# Designing a minibinder for a DNA methyltransferase

The target is methylated-DNA--[protein]-cysteine S-methyltransferase from *Schleiferilactobacillus harbinensis*.

Target sequence: MLTEYLTTAVHSPWGEFTVITAPQGLVFVGSPGRVGLNEWQQFAPQWRTVAAAPMPSDQAVALQMAFTAYFTGAQHTVQWPLAPFSTGTPQQQQVWQALAAVPYGTTISYTALAARCGLAHAVRAVASAVGKNPLLIVLPCHRIVRQDGSVGQYRAGTAMKQQLITFEHDQLTV

Starting binder: MLFFFLFSLRYYKTLGPKDKKIFKKHLYRTFLRRYFGGPPSKAEVASLLDEASSAAGEDFDFSDFLSDDDDFDDF

Folding the sequences together gives this model.
């Protein structure tokens, strides 16, 4: 074992998120509440038998502050580095990289995202990759909606997805 | 608006004294100054804390949040 993973709970309006970090930055942001318990270890085969140590309190507070700044609208991002992707196929990682470029307070369709990735004829594969996003909030899969404007699926639930969309939009219209 | 502040207050209560000072300063910068349109008075913060406690249906003691010995005036 050469990578040291740390875990902490991050408080939010939707409950507590399990967050996993490596020395290089964020690795995983799970679903809030009971649904998210043990989610990380079942998320990818390479994490199934890997343990994460409790995050030291000073780092946990700093991480909470970064998320709180996003949740209060003071920042449009969670200001924390991302670790290089250690899960997903090259195509999935391409989709996740494209997610990062979707602007705060906006939404685009799954079809538009697929076109941006050069995968216009593989929209279902793009949608699947969006659903397998390891970093909720931070990689903004909540900004991807169906062509008709309906919110589609979200790992943490469609209600939270809609609330995130509305929240970000409202910050820009102030 | 209270729900964003309320989750932060719940987290605040879990912290030790040193981390409470750090997180309180963060909340002043990221939320309270923005909510009140400038540095809030002690009375304005106390009123918001009372409102949040009422909305939560809990009798929270936030006297340490209102303490005059905090560093938030050093911004």
């Amino acid at each position: 074992m050469l990578t040291e993973y740390l875990t902490t709970a991050v408080h939010s309006p939707w409950g507590e998120f399990t967050v996993i970090t490596a020395p290089q930055g964020l690795v995983f942001v799970g679903s809030p509440g009971r649904v998210g318990l043990n989610e990380w270890q079942q998320f990818a085969p390479q994490w199934r038998t890997v343990a994460a140590a409790p995050m030291p309190s000073d780092q946990a507070v700093a991480l909470q502050m970064a998320f709180t700044a996003y949740f209060t609208g003071a920042q449009h991002t969670v200001q924390w580095p991302l670790a290089p992707f250690s899960t997903g196929t090259p195509q999935q990682q391409q989709v996740w990289q494209a997610l990062a470029a979707v602007p705060y307070g906006t939404t685009i369709s799954y079809t538009a995202l697929a076109a941006r990735c050069g995968l216009a004829h593989a929209v279902r594969a793009v949608a699947s990759a969006v659903g397998k996003n390891p970093l909720l909030i931070v990689l903004p899969c909540h900004r991807i909606v169906r062509q008709d404007g309906s919110v589609g699926q979200y790992r943490a639930g469609t209600a939270m997805k809609q609330q995130l969309i509305t929240f970000e939009h409202d910050q820009l219209t102030v | 608006m209270l729900f964003f502040f309320l989750f932060s207050l719940r987290y605040y209560k879990t912290l030790g004294p040193k981390d409470k000072k750090i997180f309180k300063k963060h909340l002043y910068r990221t939320f309270l100054r923005r909510y009140f349109g400038g540095p809030p008075s002690k009375a304005e913060v106390a009123s918001l804390l009372d409102e949040a406690s009422s909305a939560a249906g809990e009798d929270f003691d936030f006297s340490d949040f209102l303490s005059d010995d905090d560093d938030f005036d050093d911004f």

All structures and substitution effects described here are computed predictions, not measurements.

## The binder's helices

Problem 1. Binder H26 touches target M65 and T68, R34 touches target A74, and both hydrogen-bond to the target's backbone. P17 has no stable contact. What do P17K, H26E and R34K do together?

Solution. They are predicted to diminish binding sharply, leaving no reliable placement on the target. A charge beside nonpolar M65 may be costly, but no substitution is tested alone. The starting design stays.

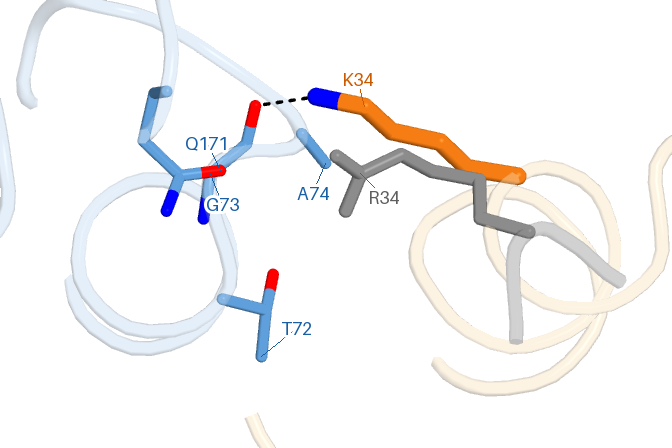
R34K near target T72, G73, A74 and Q171, with the old side chain gray, the new one orange and target residues blue. These views use one predicted model apiece and draw its polar contacts as dashes; the description keeps to bonds found in a majority of the models.

Problem 2. Binder F4 rests on target P13, F71 and F167. How does F4Y fare alongside H26F and R34K?

Solution. This better predicted binder becomes the best design so far. Y4 meets target P13, W14 and F167; F26 covers M65, T68 and A69, which binder T30 releases; K34 hydrogen-bonds to target Q171 and the G73 backbone. Broader nonpolar packing may help, though this round cannot assign credit.

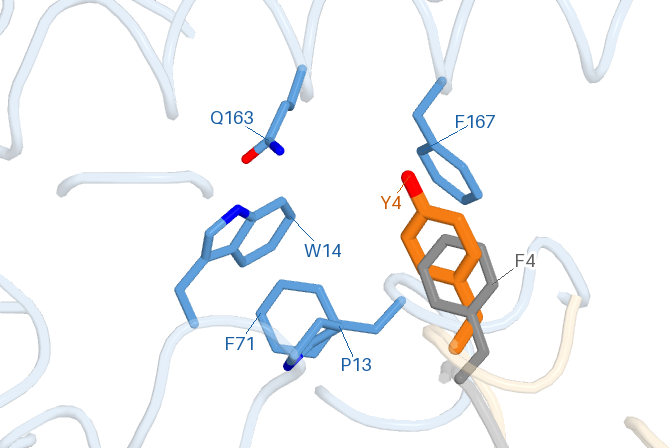
F4Y among target P13, W14, F71, Q163 and F167.

Problem 3. E51, on binder helix 3, has no lasting target contact. Does E51D matter?

Solution. It is predicted to be neutral and is not kept. The shorter acid also stays clear of the target.

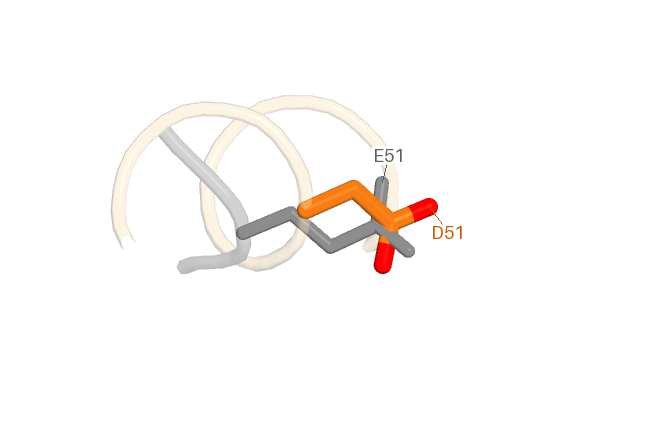
E51D, with no target residue near enough to draw.

Problem 4. Binder S8 grazes target T68, Y11 lies against target H11 and Q64, and F26 covers target M65, T68 and A69. What follows from S8G, Y11F and F26A?

Solution. The calculation strongly disfavors them and finds no convincing complex. Losing the ring at 26, removing a hydroxyl or loosening a helix with glycine could each contribute.

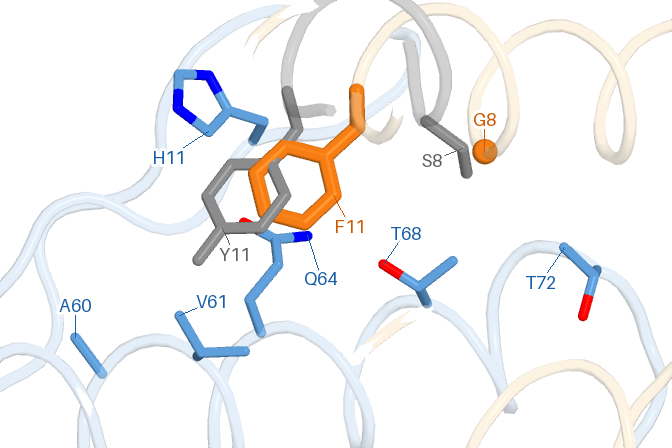
Y11F and S8G near target H11, Q64 and T68.

## Around target M65 and P13

Problem 5. Can the single substitution F26Q replace the binder's ring over target M65, T68 and A69?

Solution. The variant is a far poorer predicted binder, with no dependable pose. Flexible, polar glutamine probably cannot supply the ring's broad nonpolar face.

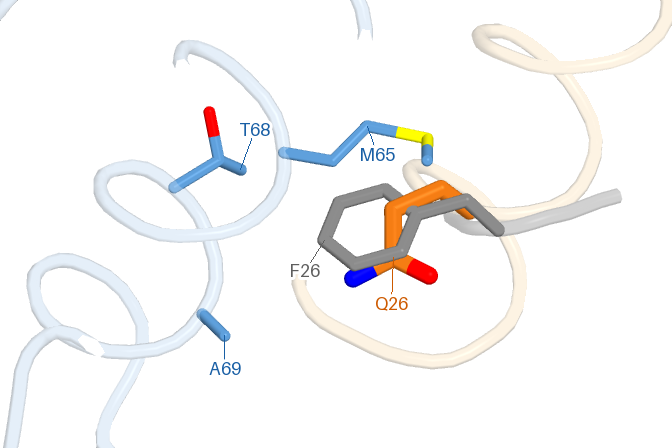
F26Q beside target M65, T68 and A69.

Problem 6. Binder F7 nestles among target H11, S12, P13, T68 and F71; F23 touches target Q64 and M65; K34 bonds to target G73 and Q171. What about F7Y, F23N and K34A?

Solution. Together they are expected to hurt greatly, and the binder's placement becomes uncertain. Adding polarity at two packing sites while removing lysine's hydrogen bonds offers several possible causes.

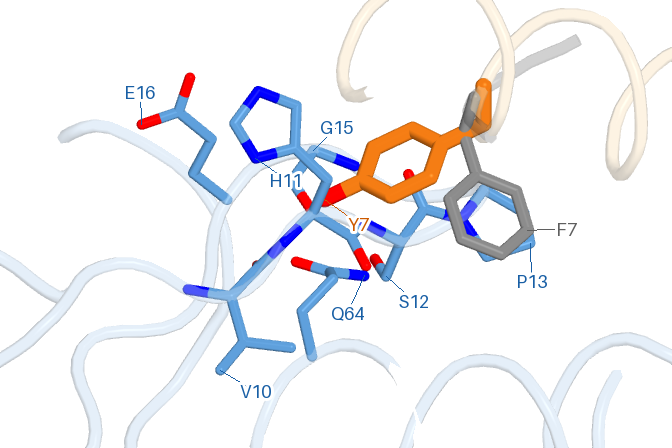
F7Y, laid onto the earlier design's pose, near target H11, S12, P13 and Q64.

Problem 7. Binder F3 leans on target P13 and W14. What does F3K do?

Solution. Predicted binding is about unchanged, and F3 stays. Lysine makes no steady contact, suggesting that this ring is dispensable, perhaps because binder Y4 covers the same residues.

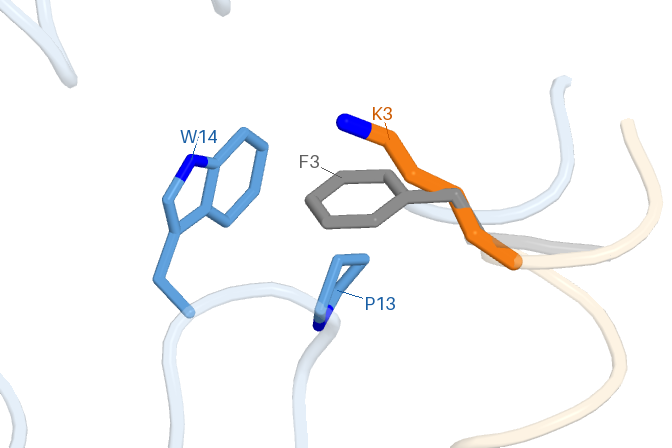
F3K beside target P13 and W14.

Problem 8. F26H restores the binder's original histidine where phenylalanine spans target M65, T68 and A69. How does it compare?

Solution. It is predicted to be deleterious. H26 regains its hydrogen bond to the M65 backbone but packs only against M65, while binder F23 and K34 add packing on target T68 and G73, respectively. Phenylalanine's coverage seems worth more than that bond.

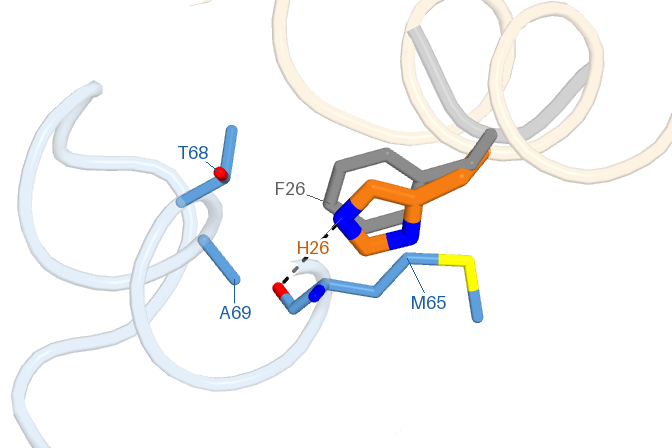
F26H beside target M65, T68 and A69.

## The target's G73 loop and the binder's aromatic face

Problem 9. Binder K34 hydrogen-bonds to target Q171 and the G73 backbone. What is the effect of K34Y?

Solution. The result is a poorer predicted binder. Tyrosine only brushes Q171, although binder F7 gains target T72. The rigid ring probably cannot reach the loop backbone as flexible lysine does.

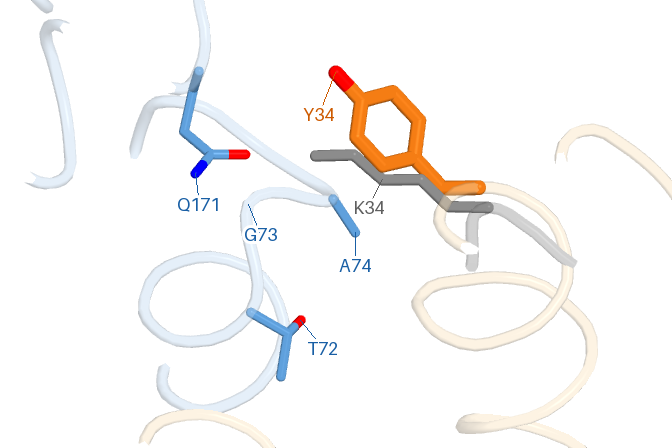
K34Y near target T72, G73, A74 and Q171.

Problem 10. Binder Y4 contacts target P13, W14 and F167, L15 skims target V61, and F23 meets target Q64 and M65. How do Y4W, L15S and F23Y fare?

Solution. They are strongly disfavored by the calculation. W4 adds target F71 and Q163, Y23 adds packing and a hydrogen bond to target T68, and S15 loses its light contact. These mostly added contacts do not explain the result.

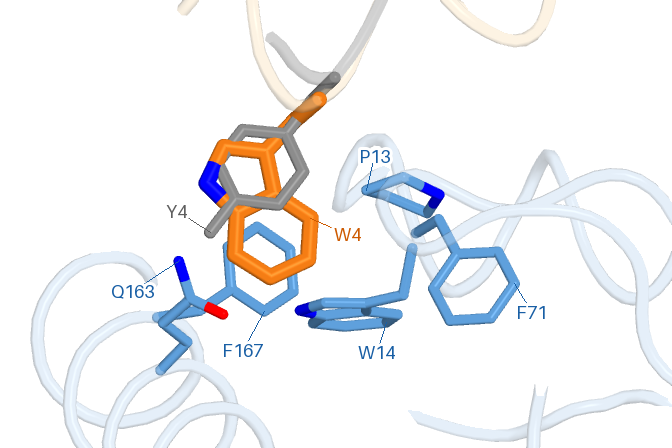
Y4W among target P13, W14, F71, Q163 and F167.

Problem 11. Binder Y11 sits against target H11 and Q64. What happens with Y11L?

Solution. Predicted binding falls steeply, and no trustworthy pose emerges. Leucine lacks both the flat ring and the hydroxyl, either of which may suit these polar neighbors.

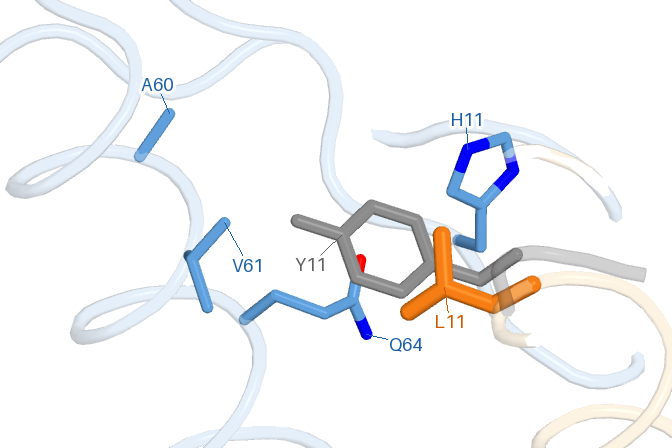
Y11L near target H11, A60, V61 and Q64.

Problem 12. Binder F23 presses on target Q64 and M65. How does the calculation treat F23I?

Solution. It is predicted to be highly deleterious, leaving the complex poorly defined. Hydrophobicity alone seems insufficient, since short, branched isoleucine lacks the ring's reach and shape.

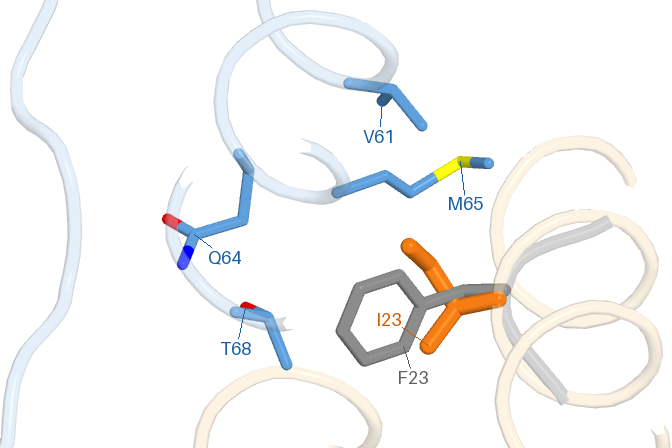
F23I near target V61, Q64, M65 and T68.

## Along binder helix 2

Problem 13. Binder F31 rests on target T72. What does F31V do?

Solution. It is predicted to boost binding and joins the best design so far. Valine still touches T72, while binder K34 gains packing on target A74 and loses its Q171 bond. A smaller side chain may let the helix settle against the loop.

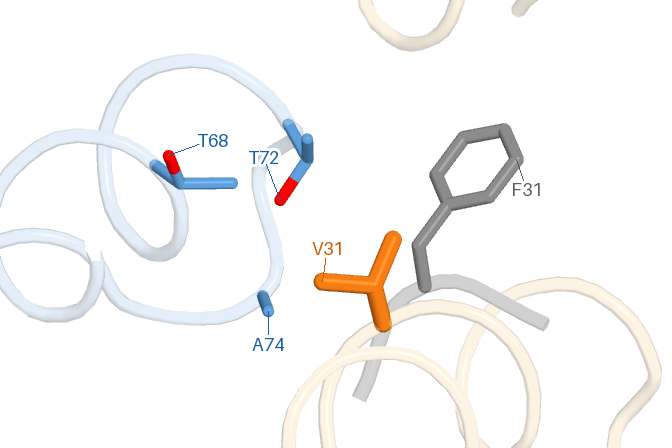
F31V near target T68, T72 and A74.

Problem 14. Binder S8 lightly touches target T68, Y12 has no regular partner, and I22 meets target M65. What comes of S8A, Y12W and I22R?

Solution. The set is expected neither to help nor to hurt, and is dropped. R22 contacts target V61 and M65 and bonds to the D58 backbone, and binder F23 gains target T68. The cost of ordering and desolvating arginine may offset these additions.

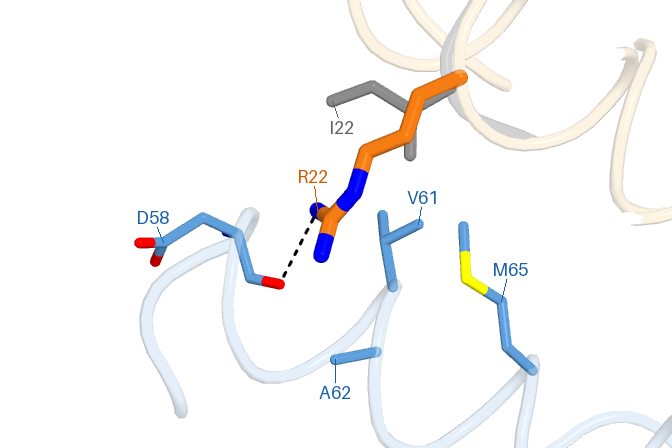
I22R near target D58, V61, A62 and M65.

Problem 15. Binder F3 touches target P13 and W14, L15 grazes target V61, and F26 spans target M65, T68 and A69. How do F3Y, L15I and F26M compare?

Solution. They give a much poorer predicted binder. Y3 loses W14, M26 loses A69, and I15 still grazes V61. Since position 3 tolerates lysine, the missing ring at 26 is a likelier cause, though unproven.

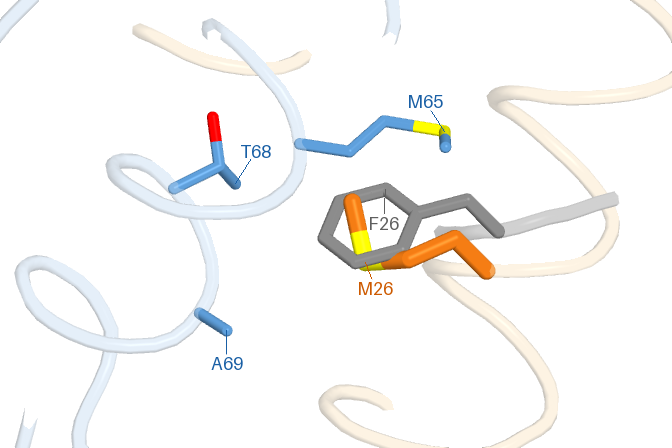
F26M beside target M65, T68 and A69.

Problem 16. Binder F26 covers that same patch, L27 just reaches target T68, and K34 bonds to the backbone of target G73 and A74. What do F26D, L27T and K34A do?

Solution. They are expected to hurt badly, and no clear binding arrangement is predicted. A charge on the nonpolar patch, a weaker helix former and lost hydrogen bonds may all contribute.

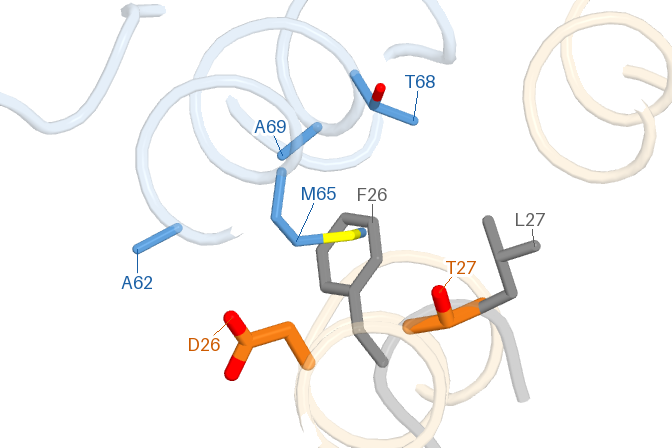
F26D and L27T near target A62, M65, T68 and A69.

Problem 17. Binder T30 makes glancing contact with target A74. Does T30L change the prediction?

Solution. It is predicted to be neutral, so T30 stays. Leucine lies against target A74 and Q75, perhaps too exposed there to add much.

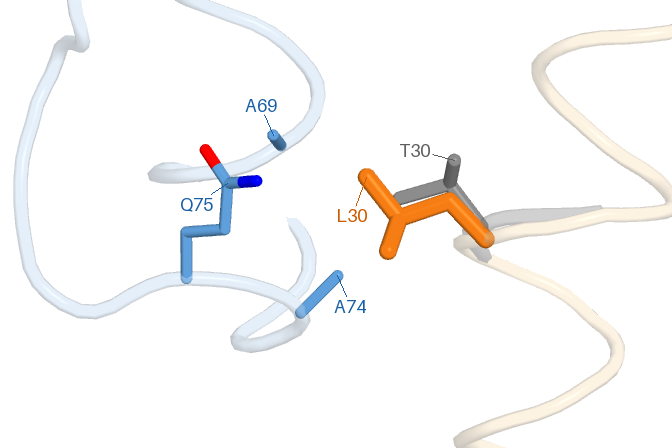
T30L near target A69, A74 and Q75.

## The whole interface

The overall best design carries F4Y, H26F, F31V and R34K, and is a far better predicted binder than the start.

Final binder: MLFYFLFSLRYYKTLGPKDKKIFKKFLYRTVLRKYFGGPPSKAEVASLLDEASSAAGEDFDFSDFLSDDDDFDDF

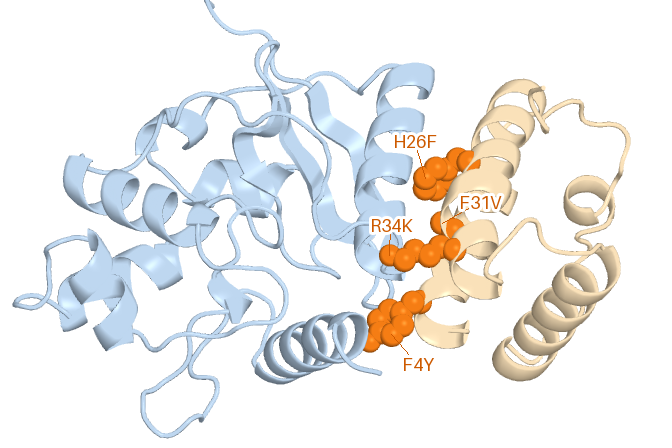
The final complex, with the target pale blue, the binder pale orange and side chains that differ from the start as orange spheres.

The predictions favor an aromatic binder face: F26 over target M65, T68 and A69, F23 against target Q64 and M65, and Y11 against target H11 and Q64. Single substitutions support all three. Binder Y4 and F7 cover the patch around target P13 and F71, although neither is tested alone.

Near the target's G73 loop, the calculation prefers compact valine to phenylalanine at binder position 31, and backbone-bonding lysine to tyrosine at 34. Positions 3, 30 and 51 tolerate the substitutions tried. The predictions argue against replacing the rings at 11, 23 or 26 with aliphatic side chains, against polar or acidic residues at 26, and against assuming that extra contacts bring a gain.